Designing a minibinder against CML15

A methionine stood at the meeting point of two binder helices, touched by side chains from both while its backbone took a hydrogen bond. It belonged to our target, the calcium-binding protein CML15 from scallops (Pectinidae). Every structure and outcome here was computed, and none was measured.

Target sequence: MGHSESKNDTYAYHPAKTEDNVYLRSEFRAMDTDADGTLNRKEITRLLMFLGYDGDYDRVEVLFRAINNNRSEHVTMDEYIAVLEHNPDLMKRTSRMRVIFGTFDDNKNGFADKSVIGMRLKQMGYEVNEAMKKKFDDLDENKDGQISYVKFLRNHLEIKGFLS

The starting binder, 84 residues long: NRYELIIFFFAVAAKEILERELKKNGISEAEIARYLEELMRAARRFLDRVADDDDDDDLDELYDELFEYAVDVVRDVIRRIRRQ

Structure prediction before any mutation:
């Protein structure tokens, strides 16, 4: 009945410690489709919900109000990073997509090789057809054989209807 | 199917984590293969269901079921080893 009373076992305690906060920056960028460098607090809440946060959103509101002394409804990338870095429970409970993408990102640099993803799908017995190849090619925006964490996140955010 | 790619990411990630953790704990390749086969069957059942049904909630359920299964297996194995 229901899920285990503890989802914070071995898998939740090791969010990838990325170089220069690459994963956190990618999450912010994925939501910031206008590239204006800020997200309002509603967009922050939506991003955290997408990332799987199941904790206390009243506390989240307090943390983000405090980071800029409640001077703005807009949160910068650096403020997003600071809040997550200084609040381990929030960092852990938003790690879902970092864990998933991290299994494909061997160098922890925010990019996954398209060929590695394809190989692992084949090992699972999934035949990569032409439609799937096209989807991988569309995600490989720079045509260098890599898929960025930003693009991976945006693809899923679009599916969930979180990007208008 | 719009969800097919993300389902594959979920399934592969759960498989990689389960395999890694069982190897760390000295579980035989044969026993690991049996756990992975069960995980793969679960992923394929959900993939087939989503293809027929197009229900957004199925993706979150698939994630939880695959990763909860992996966590439960690892926890049970560790408990078994510590009792030895």
């Amino acid at each position: 009945m229901g899920h285990s009373e503890s989802k914070n076992d071995t898998y939740a305690y090791h969010p990838a410690k990325t170089e220069d906060n690459v994963y956190l920056r990618s999450e912010f960028r994925a939501m910031d489709t206008d590239a204006d460098g800020t997200l309002n607090r509603k967009e922050i809440t939506r991003l955290l919900m997408f990332l799987g946060y199941d904790g206390d959103y009243d506390r989240v509101e307090v943390l983000f109000r405090a980071i800029n002394n409640n001077r703005s409804e807009h949160v910068t990338m650096d403020e997003y990073i600071a809040v997550l870095e200084h609040n381990p429970d929030l960092m852990k409970r938003t790690s879902r997509m970092r864990v998933i993408f991290g299994t494909f990102d061997d160098n922890k640099n925010g990019f996954a090789d398209k060929s590695v993803i394809g190989m692992r799908l084949k090992q699972m017995g999934y035949e990569v057809n032409e439609a799937m190849k096209k989807k991988f090619d569309d995600l490989d925006e720079n045509k260098d054989g890599q898929i960025s964490y930003v693009k991976f996140l945006r693809n899923h955010l679009e599916i969930k209807g979180f990007l208008s | 199917n719009r969800y097919e790619l993300i389902i594959f990411f979920f399934a592969v990630a759960a498989k990689e984590i389960l395999e890694r953790e069982l190897k760390k704990n000295g579980i035989s390749e044969a026993e690991i293969a049996r756990y992975l086969e069960e995980l793969m069957r679960a992923a394929r059942r959900f993939l087939d269901r989503v293809a027929d049904d197009d229900d957004d909630d199925d993706l979150d359920e698939l994630y939880d079921e695959l990763f909860e299964y992996a966590v439960d297996v690892v926890r049970d194995v560790i408990r078994r080893i510590r009792r030895q």

That methionine was the target's M124. The binder's first helix lay along a largely hydrophobic stretch including target I100, F104, M132 and F152, with the second and third helices making contacts alongside. The starting design was our first running best.

Step 1. Basically, R2K pushed predicted binding almost nowhere. In the binder's opening loop, arginine had only grazed target K135, E158 and I159, whereas lysine rested against I159. The positive charge was preserved, and we left the replacement behind.

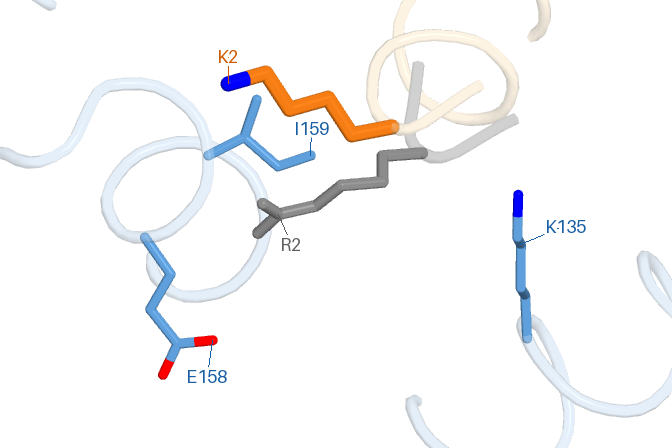
R2K beside target K135, E158 and I159, with the old side chain gray, the new one orange and target residues blue. Here and below, any dashes link polar atoms that lie close in one sampled model; a bond that most other predictions lack is treated as absent in the text.

Step 2. The predicted change in binding for Y63I was a decrease. This third-helix tyrosine had lain against target R96 and I100, and with isoleucine the binder could not be placed reliably. Perhaps the shorter side chain failed to cover what the ring had covered. Tyrosine stayed.

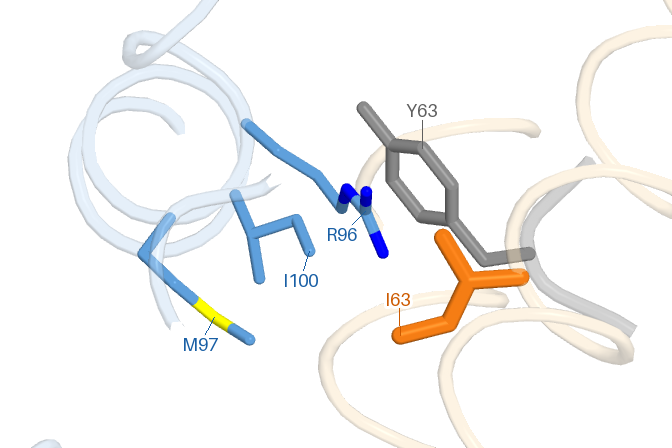
Y63I with target R96, M97 and I100.

Step 3. For E16S, relative to the running best, predicted binding persisted about unchanged. Glutamate and serine alike only brushed target R120 from the first helix, suggesting that the negative charge had contributed little. Elsewhere, contacts with target Y11 and K160 dropped away at little apparent cost. We did not adopt it.

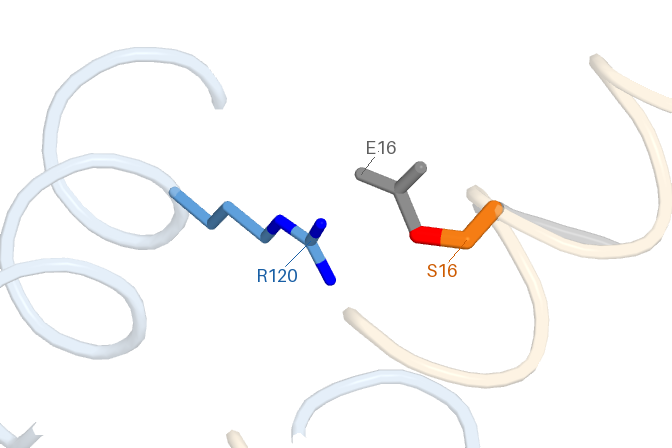
E16S with target R120.

Step 4. With A11V, K15R, L18F and M40F applied, binding was predicted to be greatly reduced. Binder K15, in the first helix, and M40, in the second, had pressed on target M124, while binder A11 and L18 had skimmed target M124 and Y11, respectively. Every replacement added bulk, so crowding was plausible, but no dependable pose emerged to show where. The set was discarded.

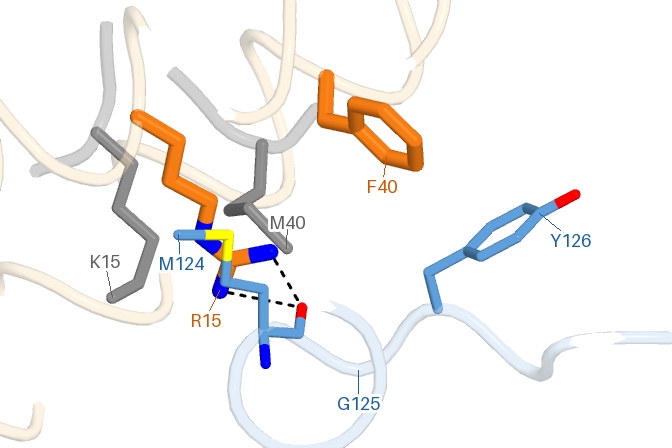
K15R and M40F with target M124, G125 and Y126.

Step 5. I17V pushed predicted binding downward. The first-helix isoleucine had reached target Y11 and T103, but valine, a carbon shorter, held no lasting contact. The pose shifted, binder V71 also left target Y11, and a new salt bridge from binder E16 to target R120 evidently did not compensate. Reach seemed to matter, and isoleucine stayed.

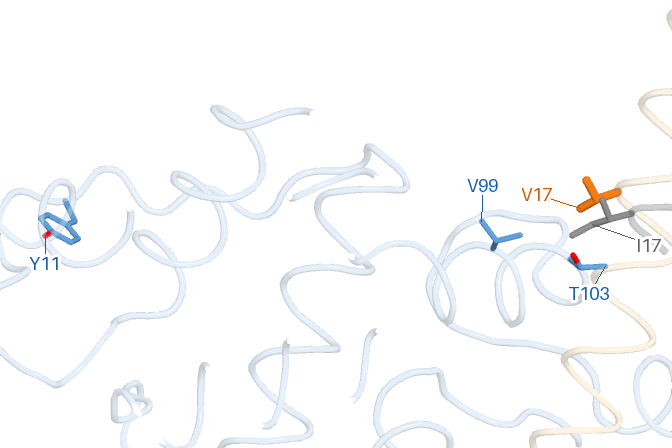
I17V with target Y11, V99 and T103.

Step 6. For L47I, L59N, D64E and F67V, the computed change in binding was a large decrease. Binder L47, in the second helix, had met target Y126. In the third helix, F67 had covered target I100, L59 had grazed target H156 and I159, and D64 had lacked a stable partner. Lost hydrophobic surface might have been responsible, but without a trustworthy pose we could not single out a replacement. None was kept.

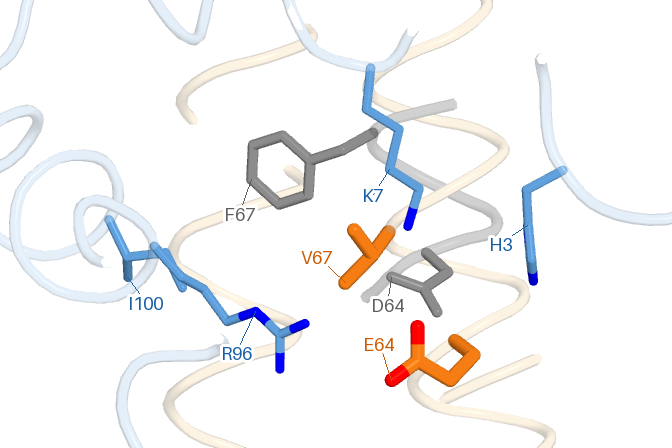
D64E and F67V, laid onto the earlier design's pose, with target H3, K7, R96 and I100.

Step 7. After F9M, modelled binding remained much like that of the running best. Methionine touched target F104, I117 and F152, as the first-helix phenylalanine had, although the pose moved and neighboring contacts were reshuffled. This pocket apparently accepted a flexible hydrophobic chain as well as a ring. We stayed with phenylalanine.

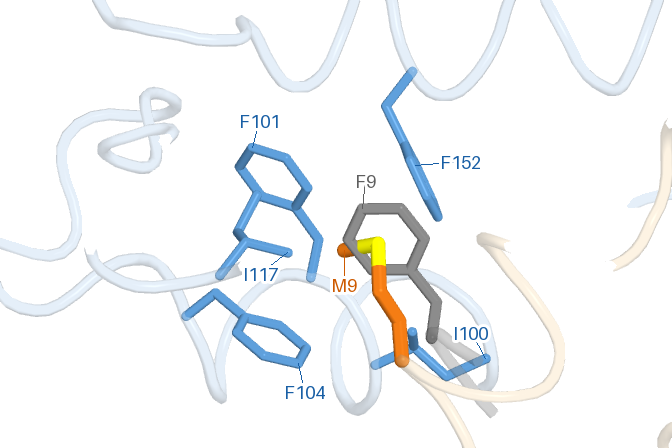
F9M with target I100, F101, F104, I117 and F152.

Step 8. With I6Y and F10G applied to the first helix, binding was predicted to be enhanced. Binder I6 had touched only target H156. Tyrosine spread across target F152, N155, H156 and I159, hydrogen bonding to N155 and to the backbone of F152 and H156. Glycine largely gave up the hold of binder F10 on target M97 and I100, while binder F9 gained target L139. A ring with a polar tip looked well suited to this mixed surface, although the step could not separate the two replacements. This became the running best.

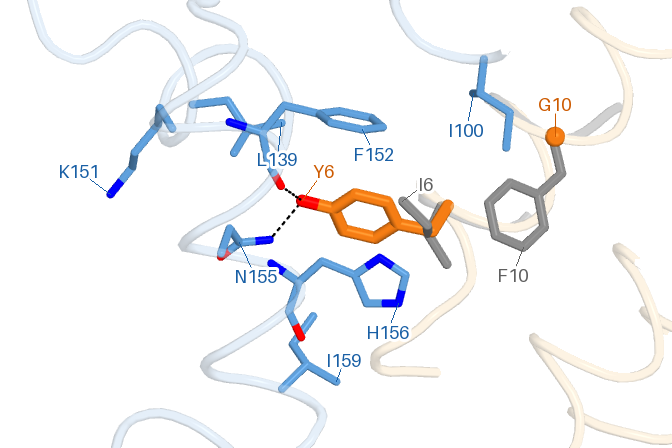
I6Y and F10G with target I100, L139, K151, F152, N155, H156 and I159.

Step 9. Together, Y6M, F8Y, V12Q and A13G pushed expected binding downward. All sat in the first helix. Methionine kept target H156 and I159 but lost the hydrogen bonds. Binder Y8 retained target Y126 while losing L121 and M132; binder Q12 traded target R120 and L121 for T103; and glycine loosened the alanine's fit against target I100 and T103. Any of these losses could have mattered, and we dropped the set.

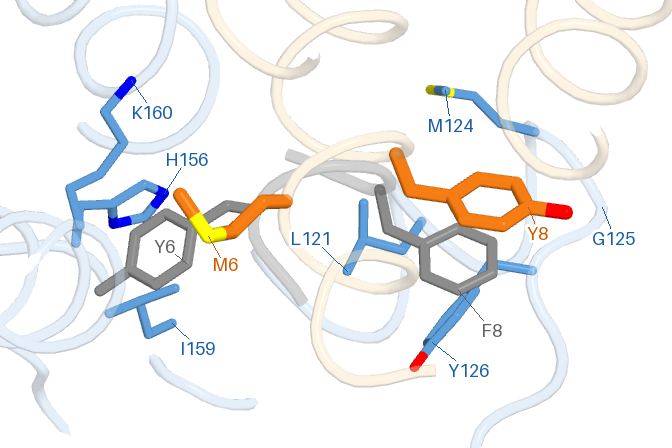
Y6M and F8Y with target L121, M124, G125, Y126, H156, I159 and K160.

Step 10. For V12T, K15R, L59Y and Y63I, relative to the running best, predicted binding improved. In the first helix, threonine, shaped much like valine, kept target F104, R120 and M124 but not L121, and arginine stayed on M124. In the third, binder Y59 lost the leucine's contact with target H156, and binder I63 merely brushed target Y11 and I100. These contacts did not explain the gain. It may have arisen elsewhere, since binder I17 and E21 now met target Y13, and binder D64 hydrogen bonded to target Y11. All four replacements entered the running best, including Y63I, which had fared worse alone in the starting design.

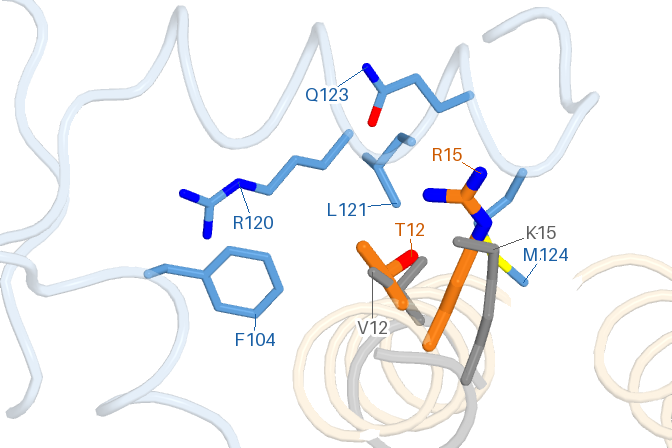
V12T and K15R with target F104, R120, L121, Q123 and M124.

Step 11. The predicted change in binding for F8K was a decrease. Lysine still reached target Y126 and M132 from the first helix, but it probably made a poorer partner for them, offering a thin, charged chain in place of a broad hydrophobic ring. Elsewhere, binder F9 lost target L139, and binder I17 lost target Y13. Phenylalanine stayed.

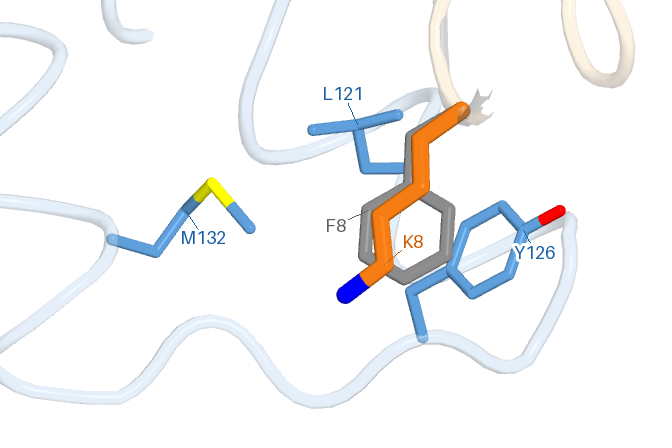
F8K with target L121, Y126 and M132.

Step 12. With Y6A applied, modelled binding was sharply reduced. Alanine touched only target H156, giving up the hydrogen bonds and the contacts with F152, N155 and I159. The pose shifted, and binder I17 and E21, far along the same helix, came off target Y13. This lone replacement suggested that the tyrosine helped seat the whole helix, and we retained it.

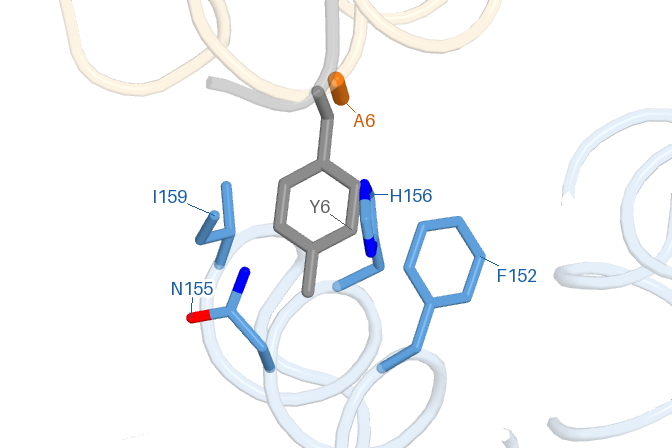
Y6A with target F152, N155, H156 and I159.

Step 13. R2K, M40L, I63V and D64E pushed predicted binding downward. Binder K2 and L40 preserved contact with target I159 and M124, respectively, and V63 only grazed target I100. The longer binder E64 kept the salt bridge to target R96 but lost the packing and hydrogen bond with target Y11. As the pose moved, binder Y6 also lost target F152 and its hydrogen bond to N155. Either loss might have contributed, and the running best stood.

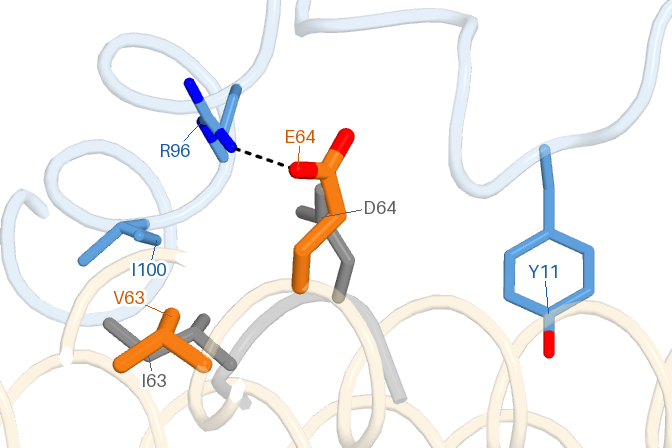
D64E and I63V with target Y11, R96 and I100.

Step 14. For R2K, Y6T, D52R and E68D, the computed change in binding was a large decrease. Threonine touched and hydrogen bonded to target H156 but no longer reached F152, N155 or I159. Binder K2 stayed on target I159, position 52 in the second helix had no steady partner either way, and position 68 in the third went from grazing target T10 to grazing target K7. Given step 12, losing the tyrosine was the likeliest cause. We kept none of them.

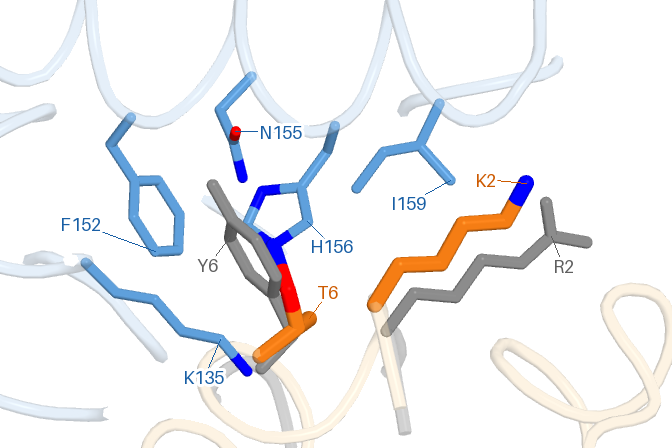
Y6T and R2K with target K135, F152, N155, H156 and I159.

Step 15. After E16Y, predicted binding improved on the running best. Glutamate had barely reached target R120, whereas tyrosine lay against both R120 and T103. An aromatic ring can rest along an arginine side chain, and that added surface, which serine could not supply in step 3, plausibly explained the gain. We adopted it.

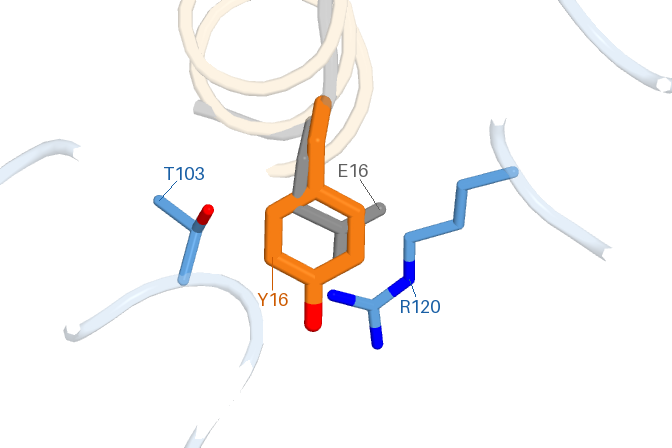
E16Y with target T103 and R120.

That design was the overall best, carrying I6Y, F10G, V12T, K15R, E16Y, L59Y and Y63I. Its interface was modelled with confidence, and its predicted binding was far better than at the start.

Final sequence: NRYELYIFFGATAARYILERELKKNGISEAEIARYLEELMRAARRFLDRVADDDDDDDYDELIDELFEYAVDVVRDVIRRIRRQ

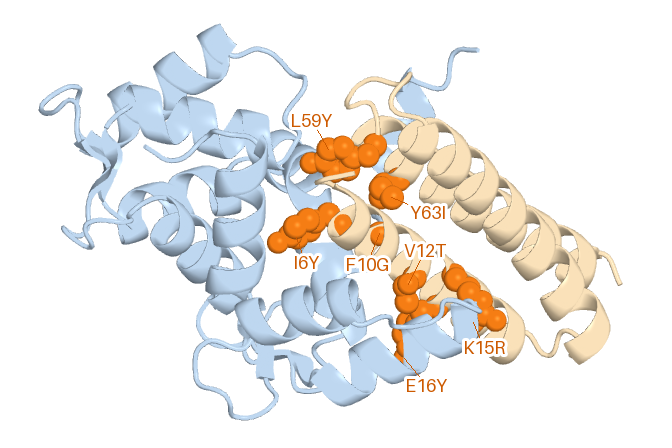
The whole final complex, with the target pale blue, the binder pale orange and side chains that differ from the start as orange spheres.

So what did this target want? The predictions favored a first helix rich in large, uncharged side chains. Binder position 6 did best with tyrosine beside target H156, although its earlier hydrogen bonds were absent from the final model. Position 8 favored phenylalanine against target L121, Y126 and M132. Position 9 accepted phenylalanine or methionine among target F104, I117 and F152. Position 16 favored tyrosine on target T103 and R120, and position 17 favored isoleucine's reach toward T103.

With less certainty about individual roles, binder T12, R15 and M40 surrounded target M124, binder F67 covered target V99 and I100, and the binder's acidic D60 and D64 paired with target R96. The predictions argued against a small residue at binder position 6, lysine at 8, valine at 17, and assuming that a replacement such as Y63I would fare alike in every background.